# Substitutions in a nanobody against a cupin domain protein

The target is the (S)-ureidoglycine aminohydrolase cupin domain-containing protein from Oceanospirillales.

Target sequence: MSSTKIIDFKKSTVSPAVSVVDAERRISGAPEQSLQNIYAAESQKLLSGTWSSEIGKWSVDYSHRHEFCYLVHGHIVLTDEDGEESTFKAGDAFVIPVGFKGSWEVIEPVTKYYVIYNTP

Starting nanobody, numbered sequentially along its chain: QVQLVETGGGLVQAGGSLRLSCVASGGTFSKLSMGWFRQAPGKERDFVAGINRSDGKPYYQDSVKGRFTISRDNAKNTVYLQMNSLKPEDTAVYYCKASRGDVPELIIGPGVWGRGTLVTVSS

Modelled complex:
């Protein structure tokens, strides 16, 4: 039996998936985004990695996951369906719970670490 | 709902080629990002390649870049994975996945999975 090893993000060889936010979801800008999903477990239920985005705003729908976020750098605003804004900057941590709908806005280019738990 | 069926797996010698197919039914194929994941023995499923629903842009894991090509035929509701220069480390069950989001959502989000097709690469 081999032992379970620590996954060090700095040593990851996972190539980023680079995309632009879908036009259907854009509110302003056309931000390029980069996703590096470094760890997956439990048949893709538990995920962790890094993500970055350029300046822009887009709609989001978290119907199928909980997501922990830690901002490495940048500045963002999340707005819920009632128009309530939550502002986060580098060094902040937060959770987007399942059921959240609203918008993500990137004020300054952002990088985050995430942990995702996908629900059925 | 969308259902996915993979075909084209089999036994091949190192250096050889295979083409995997995944036929989608029960939805609007052109609105889906499609991708391939693989699960080697004793490992979790890993992303291999994806093709974005909106612009058709392909995405590849570094270990398969230049050897594998993802493509889609919307008229046939089919996504393909052409696998060339196969290596023993490519041995895995290959799964098709569909998502209504873009390729990042395909990678991290929920979606519809096929049943898988076994690819074995012998030395």
């Amino acid at each position: 039996m081999s032992s379970t090893k620590i996954i060090d993000f700095k040593k990851s060889t996972v190539s980023p998936a680079v995309s632009v936010v879908d036009a259907e979801r854009r509110i302003s800008g056309a931000p390029e985004q980069s996703l590096q999903n470094i760890y997956a477990a439990e048949s893709q239920k538990l995920l962790s990695g890094t993500w970055s985005s350029e300046i822009g705003k887009w709609s989001v729908d978290y119907s199928h996951r909980h997501e922990f976020c830690y901002l490495v750098h940048g500045h963002i605003v999340l707005t819920d369906e009632d128009g309530e804004e939550s502002t986060f900057k580098a060094g902040d941590a937060f959770v987007i719970p399942v059921g959240f709908k609203g918008s993500w806005e990137v004020i300054e280019p952002v990088t985050k670490y995430y942990v995702i738990y996908n629900t059925p | 709902q969308v259902q996915l069926v993979e075909t084209g797996g089999g036994l091949v010698q190192a250096g050889g080629s295979l083409r995997l197919s995944c036929v989608a039914s029960g939805g609007t194929f052109s609105k889906l990002s499609m991708g391939w994941f693989r699960q080697a023995p004793g490992k979790e499923r890993d992303f291999v390649a994806g093709i974005n629903r909106s612009d058709g842009k392909p995405y590849y894991q570094d270990s398969v870049k230049g050897r594998f090509t993802i493509s889609r035929d919307n008229a046939k509701n089919t996504v393909y994975l052409q696998m060339n220069s196969l290596k023993p480390e490519d041995t895995a069950v290959y799964y098709c996945k569909a998502s209504r989001g873009d390729v990042p959502e395909l990678i991290i989000g929920p979606g519809v999975w096929g049943r898988g097709t076994l690819v074995t690469v012998s030395s």

Every structure and every change in binding described here comes from prediction, not measurement.

## Design 1: I107V

Under I107V, predicted binding to the target is worse. In the binder's CDR3 loop, Ile107 rests against target Leu35 and Asn37, while valine, one carbon smaller, reaches only Leu35. The position seems to need the larger side chain's hydrophobic bulk. The starting nanobody remains the incumbent, the best design so far.

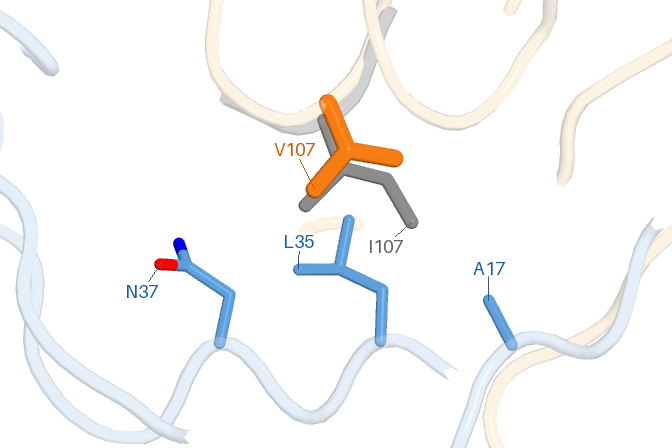
I107V, with the old side chain gray, the new one orange, and target Ala17, Leu35 and Asn37 blue. Throughout, dashed lines are the polar contacts of just the one model drawn; only those that persist from model to model count as bonds in the text.

## Design 2: I108D

Given I108D, the model expects greatly diminished binding. Ile108 in CDR3 nestles among target Leu35, Asn37, Leu47 and Ile116, and its backbone hydrogen-bonds to target Asn118. With aspartate, the binder cannot be placed reliably, so its new contacts are unknown. Burying a charge against this largely hydrophobic patch is probably costly, and isoleucine stays.

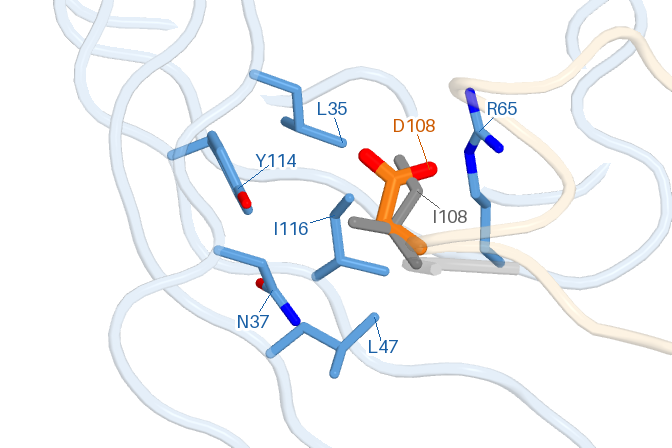
I108D among target Leu35, Asn37, Leu47, Tyr114 and Ile116.

## Design 3: I108V

The binder is changed by I108V, with essentially no net effect on predicted binding. Valine touches the same target residues as isoleucine and keeps the backbone hydrogen bond to Asn118. The patch apparently accepts a slightly smaller side chain that is still branched and nonpolar. A tie leaves the incumbent in place.

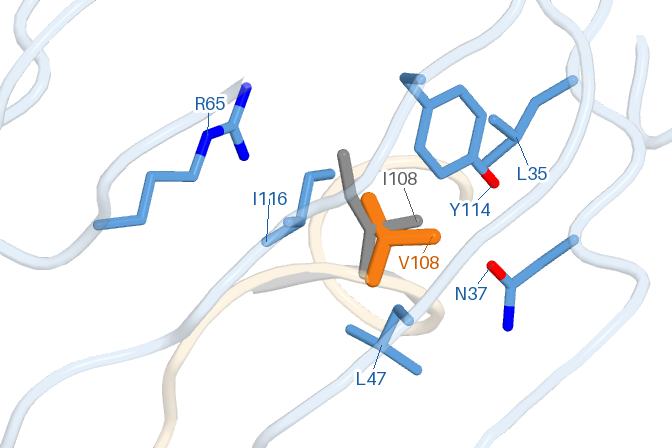
I108V with target Leu35, Asn37, Leu47, Tyr114 and Ile116.

## Design 4: P110H

Within the binder, the P110H substitution increases predicted affinity. Both proline and histidine at this CDR3 position lie against target His64, although an aromatic ring may fit that neighbour better. Elsewhere, binder Arg45 gains packing against target Ser43 and Gln44, while binder Asp102 loses its salt bridge to target Arg25, so the benefit is hard to assign to one contact. His110 is carried forward in the new incumbent.

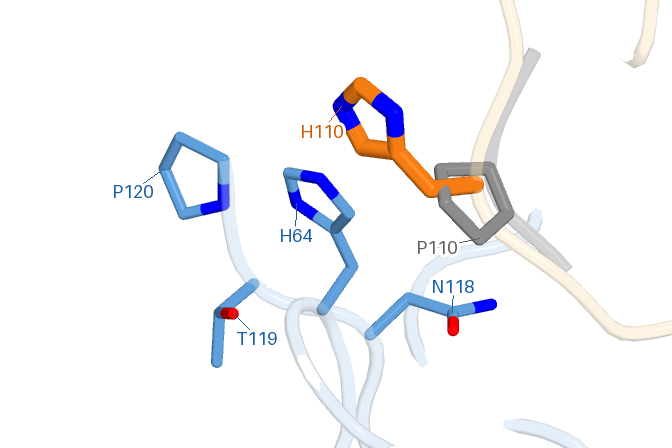
P110H beside target His64, Asn118, Thr119 and Pro120.

## Design 5: P104S

Per the model, P104S probably leaves affinity about the same. Pro104 in CDR3 sits against target Ser19 and Leu35, which the small, polar serine only grazes. Among other shifts, binder Ser54 gains a hydrogen bond to target Asp22, and binder Lys57 loses one to the backbone of target Val18. Either proline's packing contributes little or the changes offset each other. The incumbent stands.

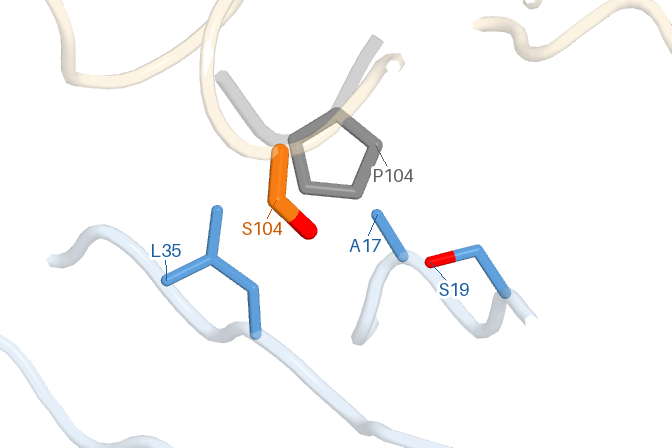
P104S near target Ala17, Ser19 and Leu35.

## Design 6: I107L

Under I107L, computed binding is largely unaffected. Leucine keeps the contact with target Leu35 and gives up Asn37, and binder Pro104 also loses its packing against Leu35. Valine at 107 lost Asn37 too but fared worse, which suggests that hydrophobic volume matters more here than that particular contact. The incumbent keeps Ile107.

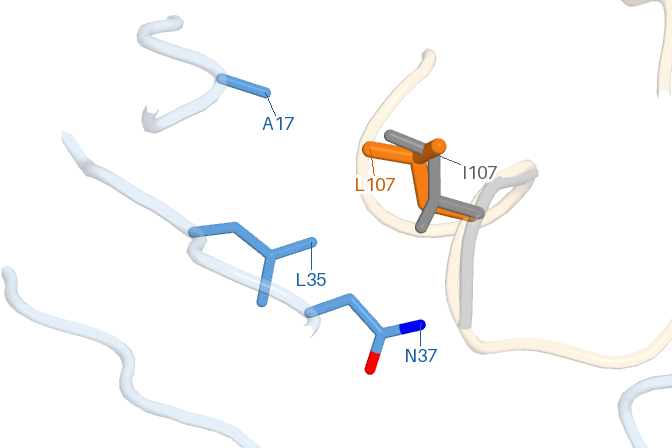
I107L alongside target Ala17, Leu35 and Asn37.

## Design 7: D102N

Given D102N, the model expects improved binding. In the incumbent, CDR3 residue Asp102 lies near the negative charge of target Asp22 and no longer has its salt bridge to target Arg25. Asparagine is similar in size but neutral, and it hydrogen-bonds to target Ser19. Relief of repulsion and the new bond plausibly both help. Asn102 joins His110 in the incumbent.

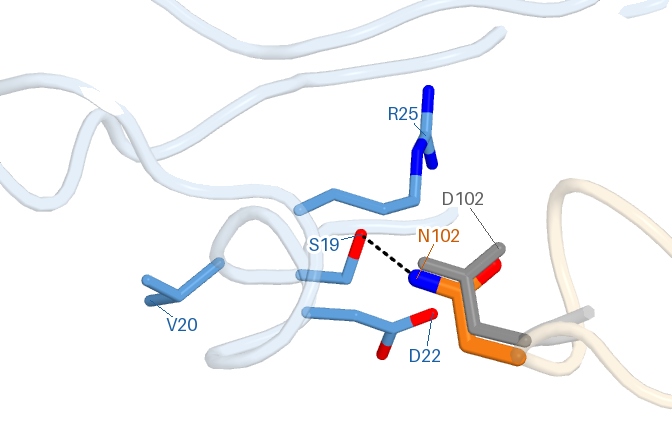
D102N with target Ser19, Val20, Asp22 and Arg25.

## Design 8: G109I

The binder is changed by G109I, and the predicted result is impaired binding. Gly109 in CDR3 only brushes target Arg65 and Asn118, whereas isoleucine presses against that arginine. Further contacts appear elsewhere, though binder Arg45 loses target Ser43, so the contacts do not readily explain the decline. Glycine may permit a loop shape that a bulky, branched residue strains. It is retained.

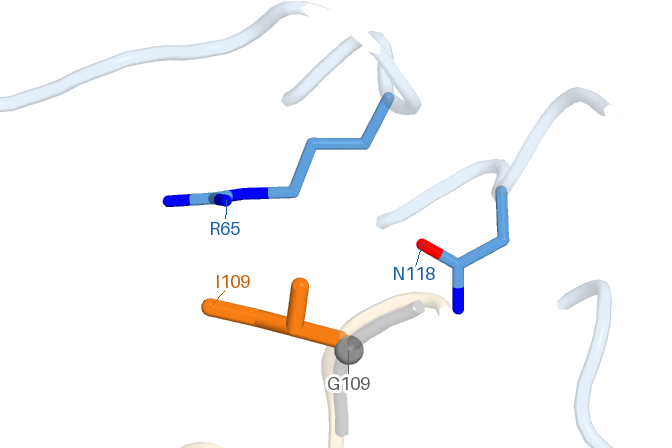
G109I next to target Arg65 and Asn118.

## Design 9: Y59E

Within the binder, Y59E sharply decreases modelled affinity. Tyr59 in CDR2 lies against target Ala17 and hydrogen-bonds to the backbone of Val18. Glutamate makes both contacts and also touches Val18, so lost contacts at this position cannot account for the drop. A likely cost is replacing a broad aromatic ring with a charge beside nonpolar side chains. Tyr59 stays.

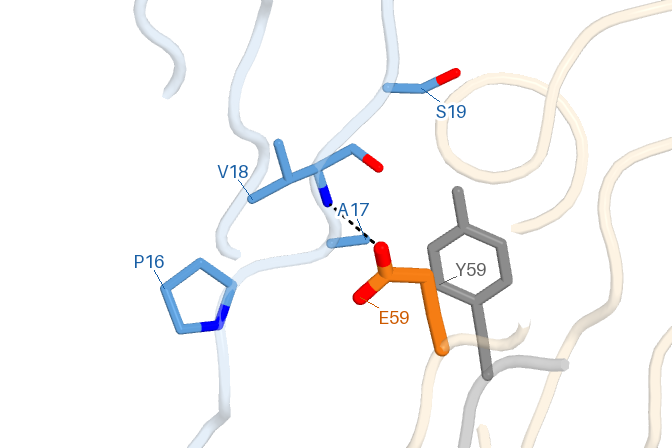
Y59E beside target Pro16, Ala17, Val18 and Ser19.

## Design 10: K57D

Per the model, K57D probably lowers affinity. Lys57 in CDR2 hydrogen-bonds to the backbone of target Val18, while the shorter aspartate finds no lasting partner. That bond also disappeared in design 5 without a net penalty, so the reversed charge may matter more, perhaps because this stretch of the target carries Asp22 and Glu24. The incumbent is unchanged.

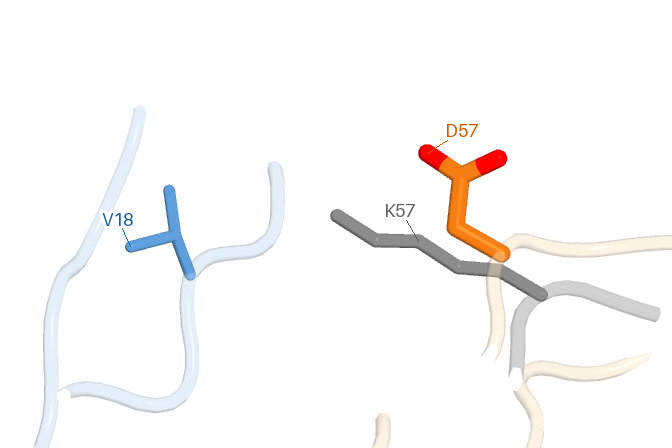
K57D with target Val18.

## Design 11: I108Y

Under I108Y, predicted binding is far worse. In the incumbent, Ile108 contacts target Leu35, Asn37, Tyr114 and Ile116. Tyrosine keeps Leu35, Ile116 and the backbone hydrogen bond to target Asn118, but loses Asn37 and Tyr114. Since valine was tolerated, the patch seems to suit a compact aliphatic group better than a long, flat ring with a polar tip. Ile108 is kept.

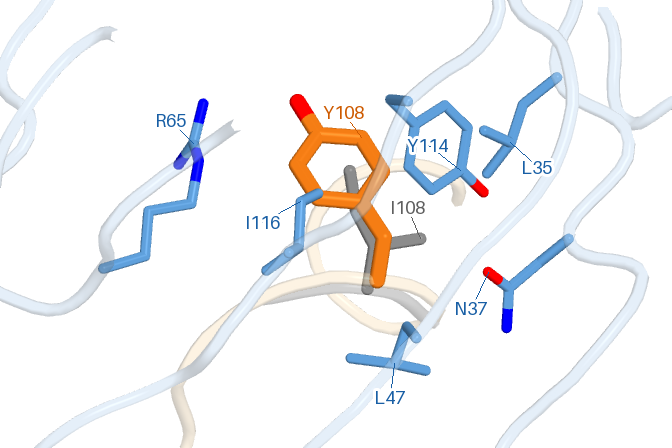
I108Y amid target Leu35, Asn37, Leu47, Tyr114 and Ile116.

## Design 12: E105G

Given E105G, the model expects much weaker binding. Glu105 in CDR3 forms a salt bridge with target Arg65. Glycine has no side chain to offer that positive charge, and no dependable arrangement of the complex emerges. The charge pair may be an anchor, although added loop flexibility could also contribute. The incumbent retains Glu105.

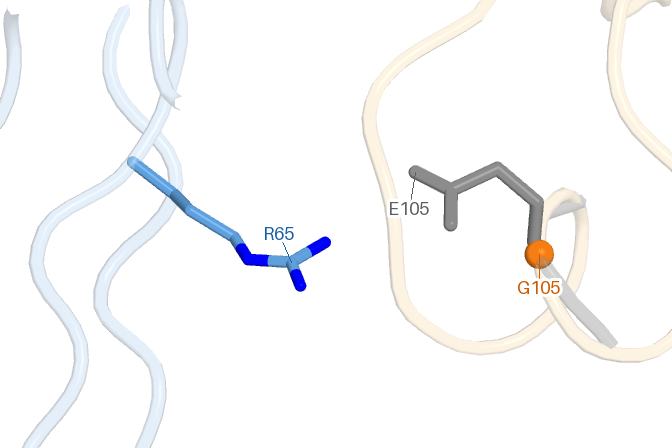
E105G, laid onto the incumbent's pose, with target Arg65.

## Design 13: P104L

The binder is changed by P104L, and enhanced binding is predicted to follow. Proline touches target Ser19 and Leu35, and leucine extends that footprint to Ala17, Val18 and Gln33. Binder Asn52 and Lys65 gain hydrogen bonds to target Ser19 and Ser15 respectively, while binder Lys57 loses its bond to target Val18.

Together with the neutral result for serine, this suggests that proline leaves surface unused which a longer hydrophobic side chain can cover. The incumbent now carries D102N/P104L/P110H.

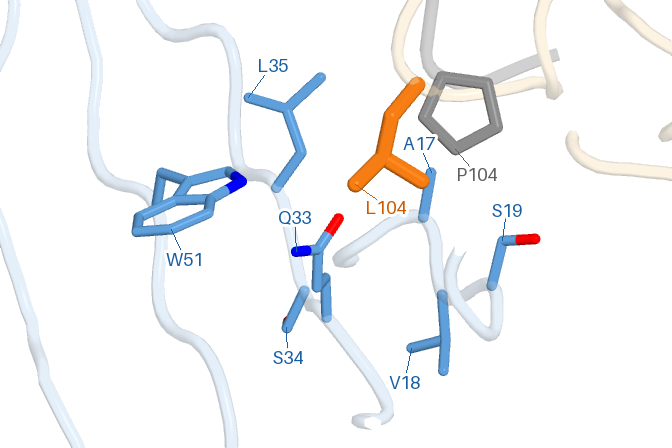
P104L among target Ala17, Val18, Ser19, Gln33 and Leu35.

## Design 14: N102R

Within the binder, N102R greatly decreases predicted affinity. Asn102 hydrogen-bonds to target Ser19 and the backbone of Val20, and its own backbone bonds to target Asp22. Arginine keeps the bonds to Ser19 and Val20, but stops packing against Ser19 and merely leans on Asp22, forming no salt bridge. Binder Lys65 and Leu104 also lose contact with target Ser15 and Val18 respectively.

Despite its complementary charge, arginine may be too large to fit without disturbing its neighbours. Asn102 stays.

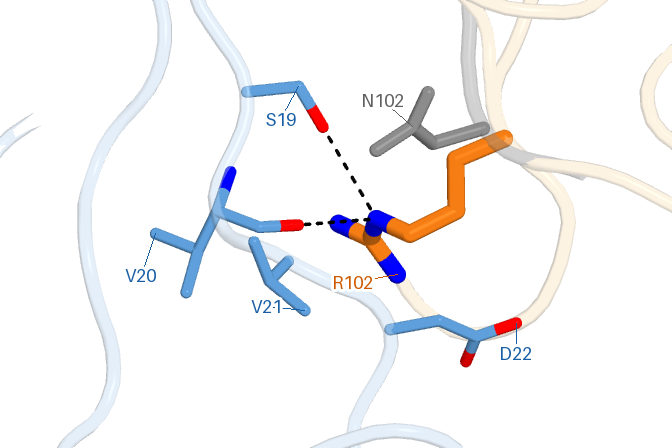
N102R alongside target Ser19, Val20, Val21 and Asp22.

## Design 15: H110Q

Per the model, H110Q probably makes little difference to affinity. Glutamine lies against target His64 as histidine does and adds a hydrogen bond to it, while binder Arg45 loses its packing against target Ser43. An aromatic ring therefore seems unnecessary, and the earlier gain may reflect a longer polar side chain or release from proline's rigid backbone. The incumbent keeps His110.

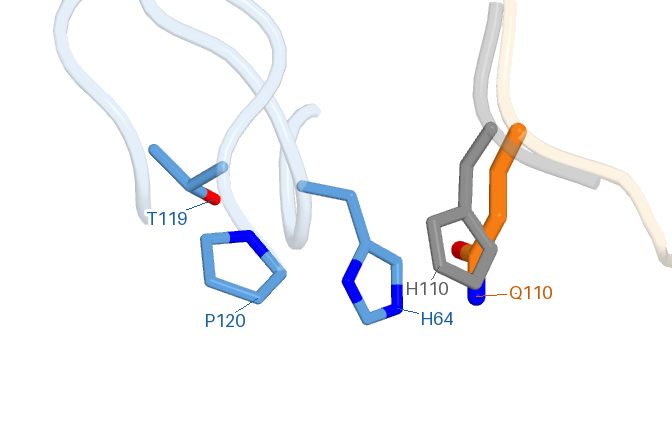
H110Q near target His64, Thr119 and Pro120.

## Design 16: Y59R

Under Y59R, modelled binding is worse. Tyr59 now covers target Ala17 and Val18 and hydrogen-bonds to the Val18 backbone, whereas arginine only skims Val18. Binder Glu44 gains contacts with target Ala40, Ser43 and Gln44, but others vanish, including the bond from binder Lys65 to target Ser15. With charges of both signs faring poorly at 59, a neutral aromatic side chain appears to suit this surface. The incumbent holds.

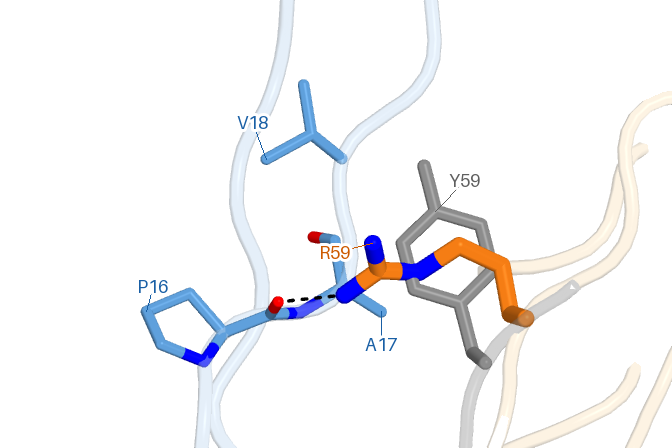
Y59R beside target Pro16, Ala17 and Val18.

## The final design

The best design overall is design 13, carrying D102N/P104L/P110H, all in CDR3. It is predicted to bind far better than the starting nanobody, and its interface is modelled with confidence.

Final sequence: QVQLVETGGGLVQAGGSLRLSCVASGGTFSKLSMGWFRQAPGKERDFVAGINRSDGKPYYQDSVKGRFTISRDNAKNTVYLQMNSLKPEDTAVYYCKASRGNVLELIIGHGVWGRGTLVTVSS

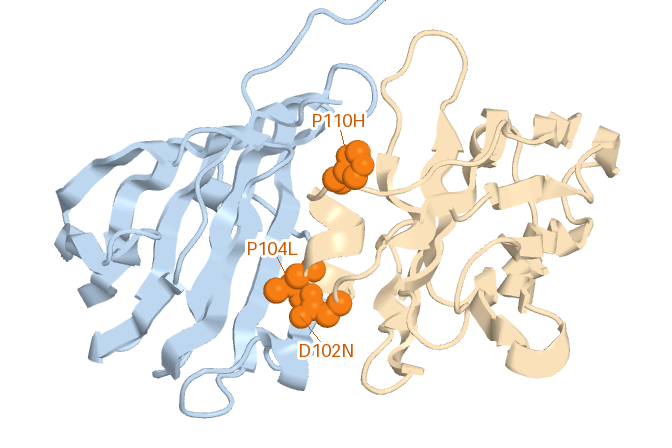
The final complex, with the target pale blue, the binder pale orange and the D102N/P104L/P110H side chains as orange spheres.

## What this target wants from a binder

The predictions favor aliphatic CDR3 side chains over the target strands around Leu35. Binder position 108 suits isoleucine or valine, 107 suits isoleucine or leucine, and 104 gains from a leucine that reaches toward target Ala17, Val18 and Gln33.

Around this core, they favor Glu105 opposite target Arg65, a small neutral asparagine at 102 beside target Ser19 and Asp22, and histidine or glutamine at 110 against target His64. Binder Tyr59, Lys57 and Gly109 each fare better than the replacements tried. The modelled interface also includes salt bridges from binder Arg53 to target Asp22 and Glu24, and framework residues Phe37, Arg45 and Trp113 around target Gln44, although no substitution tests their importance.

The predictions disfavor aspartate or tyrosine at 108, either charge at 59 or 102, aspartate at 57, a smaller side chain at 107, bulk at 109 and removal of the side chain at 105. Across these designs, size and chemistry matched to the local target surface are a better guide to predicted affinity than added contacts alone.